Q: The target is an HNH endonuclease family protein from Pseudomonadota: MKTVTTADVRISGRRLQERRKRIWQRDPNCARCGRLTIHPHGYELDHRVPLHQGGEDTDENCQVLCNGTEGCHLAKTREDAKA

The starting nanobody, numbered sequentially along its chain, is: EVQLVESGGGVVQPGGSLRLSCAASGFTFSNSVLYWYRQAAGIERELIASINSEGETFYVDSVKGRFTISRDNSENTMYLQMNSLRAEDTGLYYCAKRQIYYDSSRGLYYSTSPVWGQGTLVTVSS

Predicted starting complex, target first:
Amino acid sequence: MKTVTTADVRISGRRLQERRKRIWQRDPNCARCGRLTIHPHGYELDHRVPLHQGGEDTDENCQVLCNGTEGCHLAKTREDAKA
Amino acid sequence: EVQLVESGGGVVQPGGSLRLSCAASGFTFSNSVLYWYRQAAGIERELIASINSEGETFYVDSVKGRFTISRDNSENTMYLQMNSLRAEDTGLYYCAKRQIYYDSSRGLYYSTSPVWGQGTLVTVSS
Repeated sequence: MKTVTTADVRISGRRLQERRKRIWQRDPNCARCGRLTIHPHGYELDHRVPLHQGGEDTDENCQVLCNGTEGCHLAKTREDAKA
Repeated sequence: EVQLVESGGGVVQPGGSLRLSCAASGFTFSNSVLYWYRQAAGIERELIASINSEGETFYVDSVKGRFTISRDNSENTMYLQMNSLRAEDTGLYYCAKRQIYYDSSRGLYYSTSPVWGQGTLVTVSS
């Protein structure tokens, strides 16, 4: 059985922007540090379990992380790359 | 064991006020992001307010200016002061805490589904 790639399961474009707002409205606090984030630019949408590690591209696997050079999104991206 | 117990619900006339309390135990209260949700009949449970460990607050538009969330870390209690109540505020009110999973292999925290209380009923009617 051939495994579906991350590109095959990822939503994009308008649906991604709608999901981004929907997840932020679900909980605007950074999932790691708890800092309140600001829509639309103060956060990144993040998969709890990365797609390349078998995570699903679903709302339930999404969370908000604060952004910037000192932000939790960059930190998680770095750690996910090492795994 | 994590426990969240809501109280303070009741019957109130439109324009009235209620103060809800959420007594918490079984976790480090001062570090937690805490929430109030409500569920009206036939509607999905919705976030109405949150407060983080730094005291920063968020409110949805429908309650902004009327509801105030607060926390007392010395008493492990969160509050929701509800003023100018309307019939559409009727519903079951839940307190909740963010559940954090720590992945030590990656040094990262994830939020998961909240832990919920049992709820307290608020009825706004003439």

A: Every structure and every shift in binding described here is predicted, not measured.

Q: What does changing the binder's Tyr109 to Trp in CDR3 do?

A: Predicted binding is improved, and this mutant becomes the baseline. Tyrosine rests against target Arg32. Tryptophan keeps that contact, reaches target Leu65 and Lys76, and hydrogen-bonds to Glu79, so its larger ring probably covers this surface better.

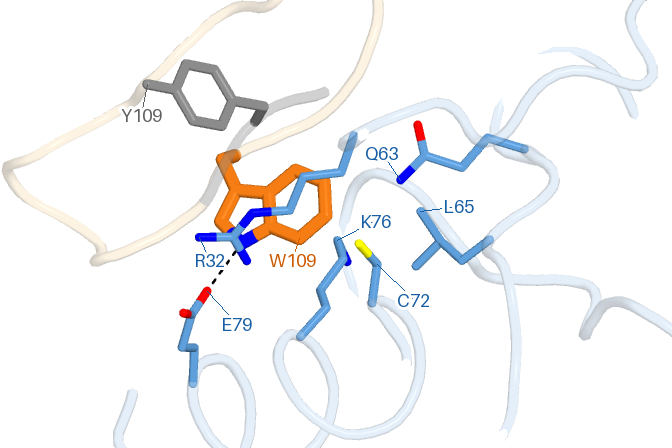
Tyr109 to Trp near target Arg32, Leu65, Lys76 and Glu79, with the old side chain gray, the new orange and the target blue. Dashes in these pictures mark polar contacts in a single prediction; the text follows the consensus of the predictions, so the two can differ.

Q: And Phe58 to Lys in CDR2?

A: Predicted binding is sharply reduced. Phenylalanine lies against target Trp24, Pro28 and Leu36, whereas the mutant cannot be placed reliably. A charged chain presumably suits this hydrophobic patch poorly.

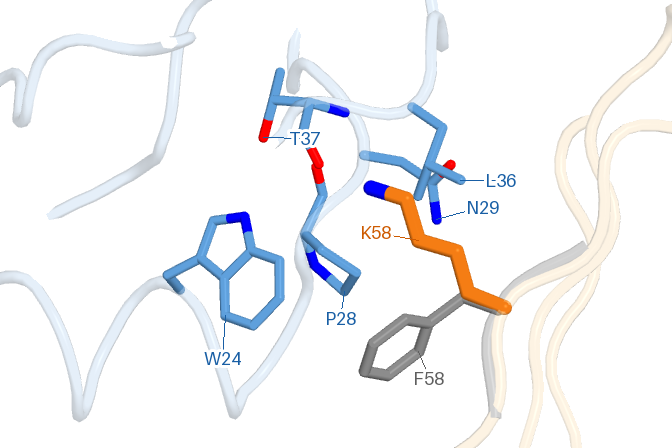
Phe58 to Lys, overlaid on the baseline pose near target Trp24, Pro28 and Leu36.

Q: What about Ser50 to Gly and Phe58 to His in CDR2, with Gly107 to His in CDR3?

A: Predicted binding is greatly reduced, with no dependable pose. Glycine cannot make Ser50's side-chain hydrogen bond to target Asn29, and histidine is more polar than Phe58. Gly107 only grazes target Glu79 and Asp80. Any of these changes could contribute.

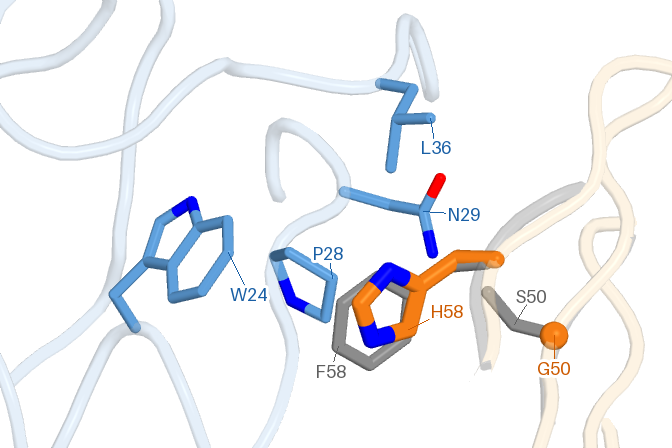
Phe58 to His and Ser50 to Gly, overlaid on the baseline pose near target Trp24, Pro28 and Asn29.

Q: Suppose Ser53 to Tyr and Phe58 to Tyr in CDR2 accompany Leu108 to Tyr and Pro114 to Lys in CDR3?

A: This improves predicted binding, and all four carry forward. Two previously idle positions engage: Tyr53 hydrogen-bonds to the target's Cys33 backbone, and Lys114 forms a salt bridge with target Asp27. Tyr58 keeps the hydrophobic patch, while position 108 moves from target Pro50 and Gln53 to Arg32 and Glu79. The binder's framework also joins in, Tyr37 bonding to the target's Arg26 backbone and Leu47 touching its Pro28, although Trp109 loses some packing. No single change can be credited.

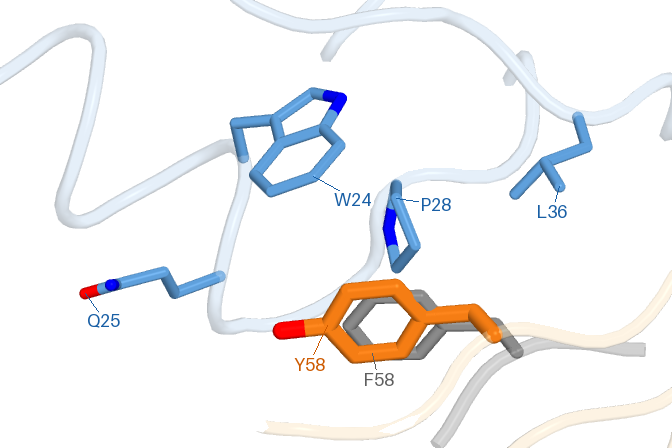
Phe58 to Tyr beside target Trp24, Pro28 and Leu36.

Q: How do Ser30 to Asp and Leu34 to Ala in CDR1 fare with Arg98 to Lys in CDR3?

A: Predicted binding is improved, making this the baseline. Arg98 hydrogen-bonds to the target backbone from Cys30 to Arg32; lysine instead pairs with target Asp27. That charge pairing may help, but indirect effects from positions 30 and 34 remain possible, though neither has a steady target contact before or after.

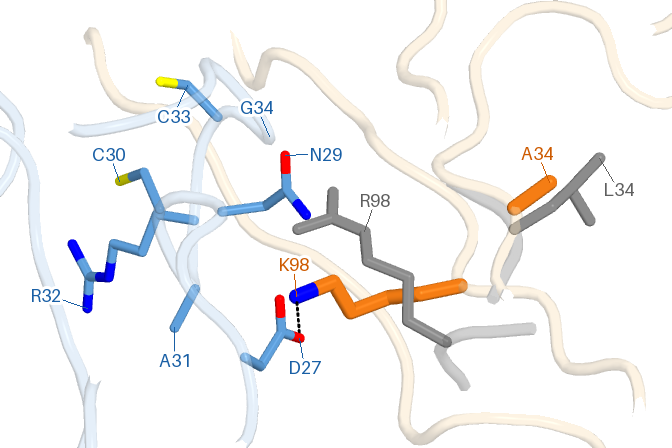
Arg98 to Lys and Leu34 to Ala, with target Asp27, Cys30, Ala31 and Arg32.

Q: What about Tyr35 to Ser, Asn52 to Leu, Lys98 to Ser and Ser111 to Val, spanning all three CDRs?

A: Predicted binding is severely reduced, and no reliable pose emerges. In the baseline, Tyr35 and Lys98 hold target Asp27, while Asn52 and Ser111 bond to the target backbone at Gly34 and Ala31. Losing these polar links together is a plausible cause.

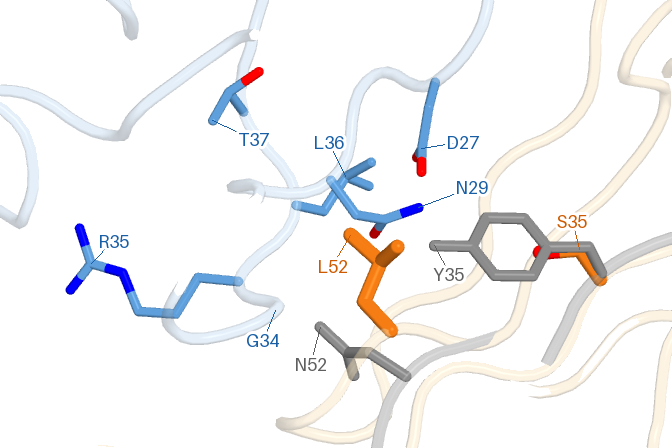
Asn52 to Leu and Tyr35 to Ser, overlaid on the baseline pose near target Asp27 and Gly34.

Q: And Val33 to Ala and Tyr35 to Leu in CDR1, plus Tyr58 to Phe and Tyr108 to Phe?

A: There is a large reduction in predicted binding. Ala33 loses valine's packing against target Asn29 and Gly34, Leu35 cannot hydrogen-bond to target Asp27, and Phe108 only brushes target Glu79. Phe58 keeps its contacts, making it a less likely cause.

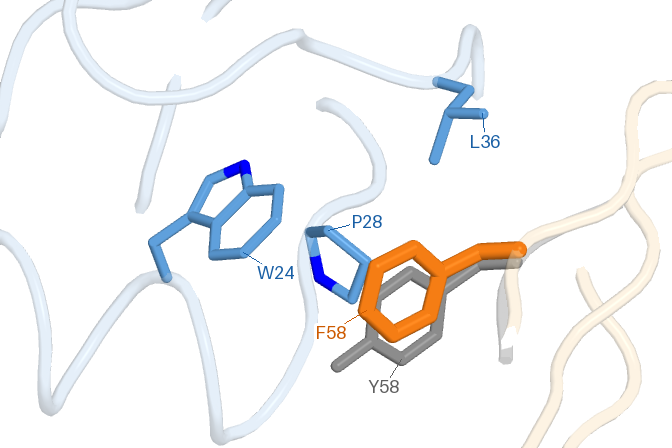
Tyr58 to Phe beside target Trp24, Pro28 and Leu36.

Q: What follows from Val33 to Tyr, Tyr53 to Met and Lys98 to Tyr?

A: Predicted binding is strongly reduced, leaving the pose uncertain. The changes remove the groups that bond to the target's Cys33 backbone and pair with its Asp27. A ring replacing the compact Val33 may also crowd the interface.

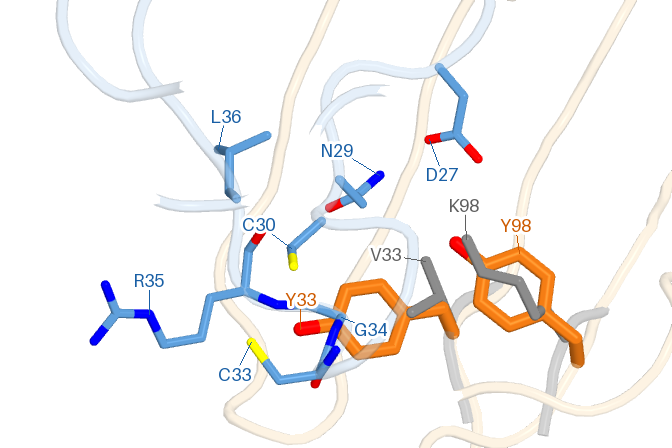
Lys98 to Tyr and Val33 to Tyr, overlaid on the baseline pose near target Asp27, Asn29 and Gly34.

Q: How about Val33 to His and Asn52 to Ser, with Ile100 to Tyr and Trp109 to Tyr in CDR3?

A: Again predicted binding is greatly reduced, without a trustworthy pose. All four original residues touch the target loop between Arg32 and Gly34, so reshaping them together may spoil a close fit.

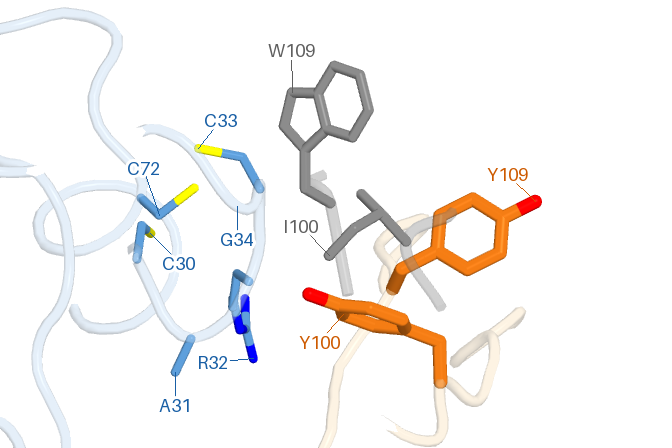
Ile100 to Tyr and Trp109 to Tyr, overlaid on the baseline pose near target Arg32, Cys33 and Gly34.

Q: What of Tyr58 to Phe, Tyr108 to Leu and Lys114 to Gln?

A: Predicted binding is essentially unchanged, so the baseline stays. Phe58 retains the hydrophobic patch, and Leu108 still touches target Glu79. Gln114 gives up the salt bridge to target Asp27, perhaps tolerably because binder Tyr35 and Lys98 remain.

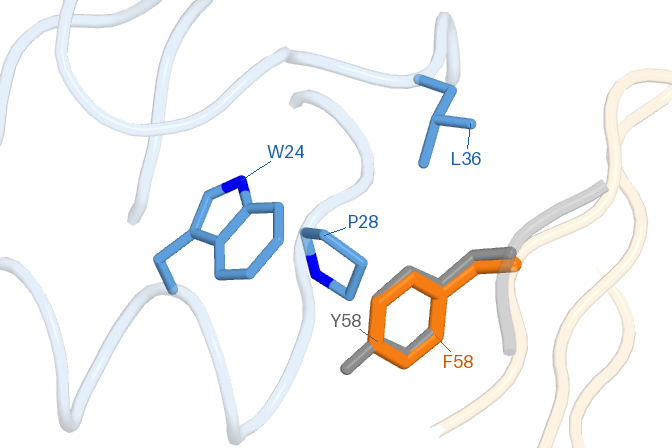
Tyr58 to Phe with target Trp24, Pro28 and Leu36.

Q: And Asn52 to Met alone?

A: Predicted binding is sharply reduced, with no convincing placement. Asparagine hydrogen-bonds to the target's Gly34 backbone. Methionine is longer and nonpolar, so both fit and bonding may suffer.

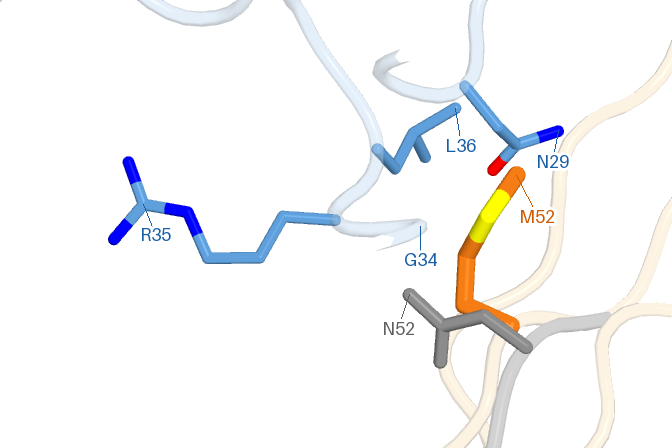
Asn52 to Met, overlaid on the baseline pose near target Gly34, Arg35 and Leu36.

Q: What does Glu56 to Ala in CDR2 do?

A: It leaves predicted binding about unchanged and is not kept. Alanine loses the hydrogen bond to the target's Leu36 backbone but still rests against that residue, suggesting the bond adds little.

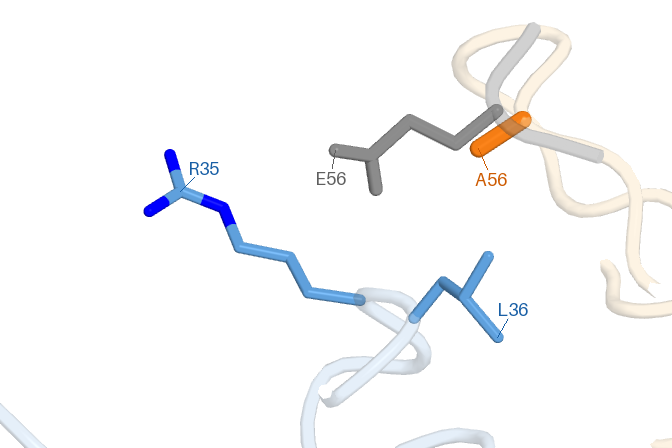
Glu56 to Ala beside target Arg35 and Leu36.

Q: And Thr28 to Phe in CDR1?

A: Predicted binding is effectively unchanged. Neither side chain has lasting contact with the target, and threonine stays.

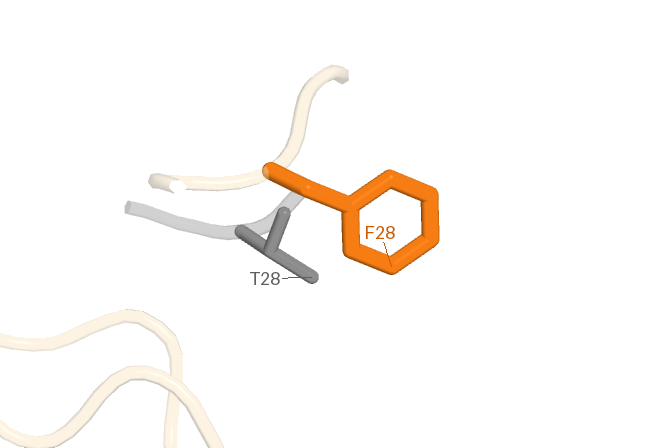
Thr28 to Phe, with no target residue close enough to draw.

Q: What about Thr57 to Ala in CDR2?

A: Predicted binding is again roughly unchanged, and the baseline stands. Either residue only skims target Leu36.

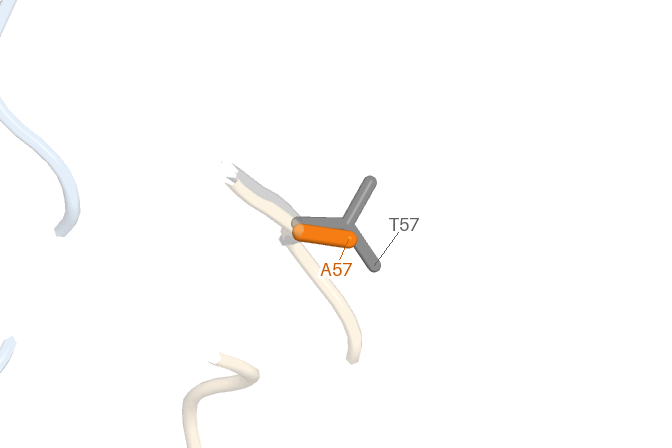
Thr57 to Ala, with no target residue near enough to show.

Q: How do Tyr35 to His, Glu56 to Gln, Tyr58 to Phe and Ile100 to Leu fare?

A: Predicted binding is greatly reduced. Yet every replacement keeps its predecessor's contacts, including the hydrogen bond from position 35 to target Asp27 and position 100's packing against target Cys33 and Gly34. The contacts do not explain this result.

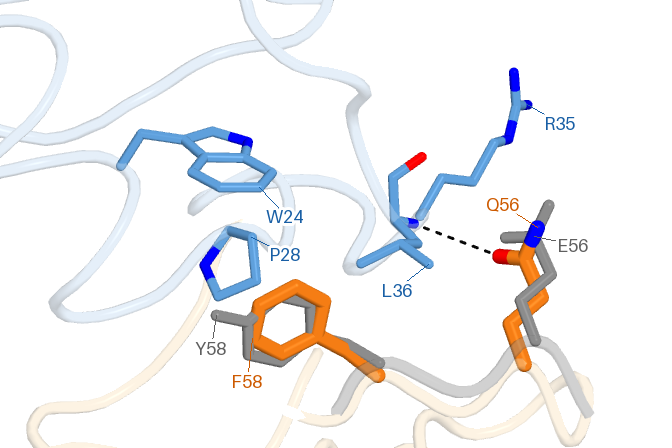
Tyr58 to Phe and Glu56 to Gln near target Trp24, Pro28 and Leu36.

Q: And Tyr58 to Gly, Tyr108 to Glu and Trp109 to Tyr?

A: These strongly reduce predicted binding. Gly58 leaves the hydrophobic patch, Glu108 puts a negative charge beside target Glu79, and Tyr109 loses tryptophan's contact with target Cys72. Lost packing and repulsion may both matter.

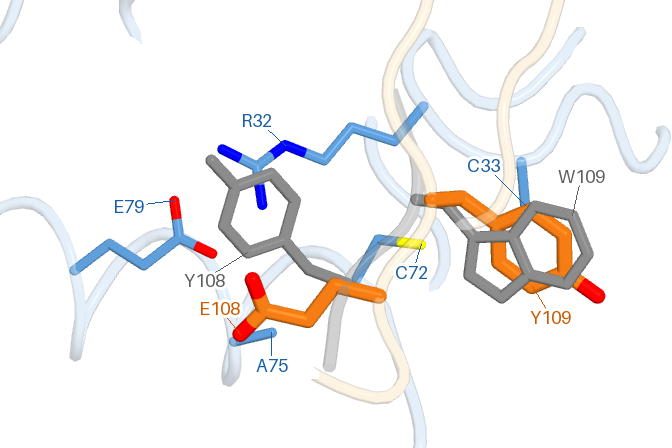
Trp109 to Tyr and Tyr108 to Glu near target Arg32, Cys72 and Glu79.

Q: What happens with Asn52 to Asp, Glu56 to Ala and Ser111 to Ala?

A: Predicted binding is about unchanged, and none is adopted. The original hydrogen bonds to the target backbone go, but Asp52 now bonds to it at Leu36, and Lys98 at Cys30. Ala56 and Ala111 touch target Leu36 and Arg32, respectively. Aspartate, polar and similar in size to asparagine, seems to fit where methionine does not.

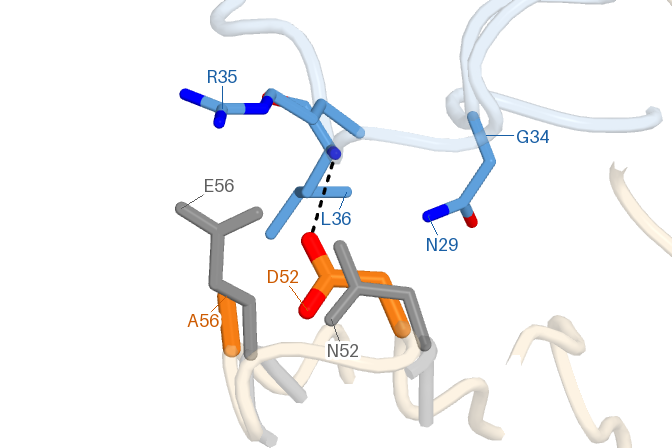
Asn52 to Asp and Glu56 to Ala near target Gly34, Arg35 and Leu36.

Q: And Glu56 to Ser, Tyr58 to Phe and Lys114 to Leu?

A: Predicted binding is largely unchanged, so the baseline holds. Ser56 touches target Leu36 without the hydrogen bond, and Phe58 keeps target Trp24 and Pro28 but loses Leu36. Leu114 leaves target Asp27, again suggesting that this salt bridge is dispensable.

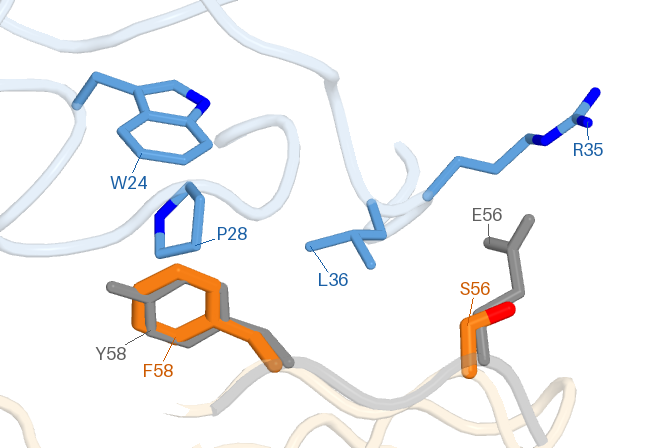
Tyr58 to Phe and Glu56 to Ser near target Trp24, Pro28 and Leu36.

Q: Which design is best overall?

A: It combines Ser30 to Asp, Leu34 to Ala, Ser53 to Tyr, Phe58 to Tyr, Arg98 to Lys, Leu108 to Tyr, Tyr109 to Trp and Pro114 to Lys. Predicted binding is greatly improved over the start, with moderate confidence in the interface. Its sequence is: EVQLVESGGGVVQPGGSLRLSCAASGFTFDNSVAYWYRQAAGIERELIASINYEGETYYVDSVKGRFTISRDNSENTMYLQMNSLRAEDTGLYYCAKKQIYYDSSRGYWYSTSKVWGQGTLVTVSS

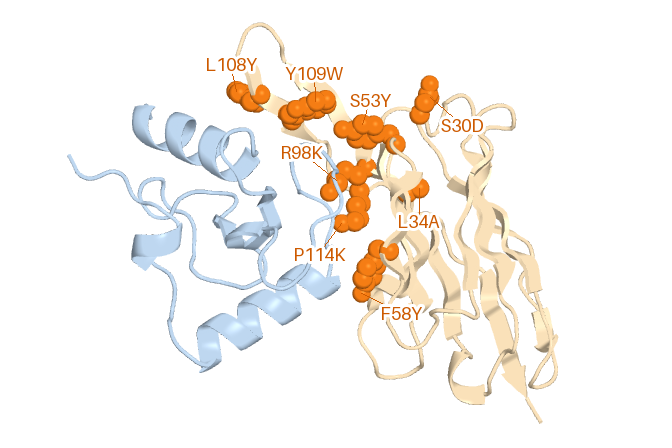
The final complex, with the target pale blue, the binder pale orange and changed side chains as orange spheres.

Q: What does this target want from a binder?

A: The predictions favor a close fit around the target loop from Asp27 to Leu36. The clearest binder preferences are Phe or Tyr at 58 for the hydrophobic patch, Asn or possibly Asp at 52 for backbone bonding, and Trp at 109 for broad packing. Combined changes suggest, less directly, keeping Tyr35 and Lys98 against target Asp27, Ser50 against target Asn29, and the branched Val33 and Ile100 against the loop. Binder positions 28, 56, 57 and 114 appear tolerant. The predictions disfavor lysine at 58 and long nonpolar chains at 52, and perhaps also glycine or histidine at 58 and an acidic residue at 108.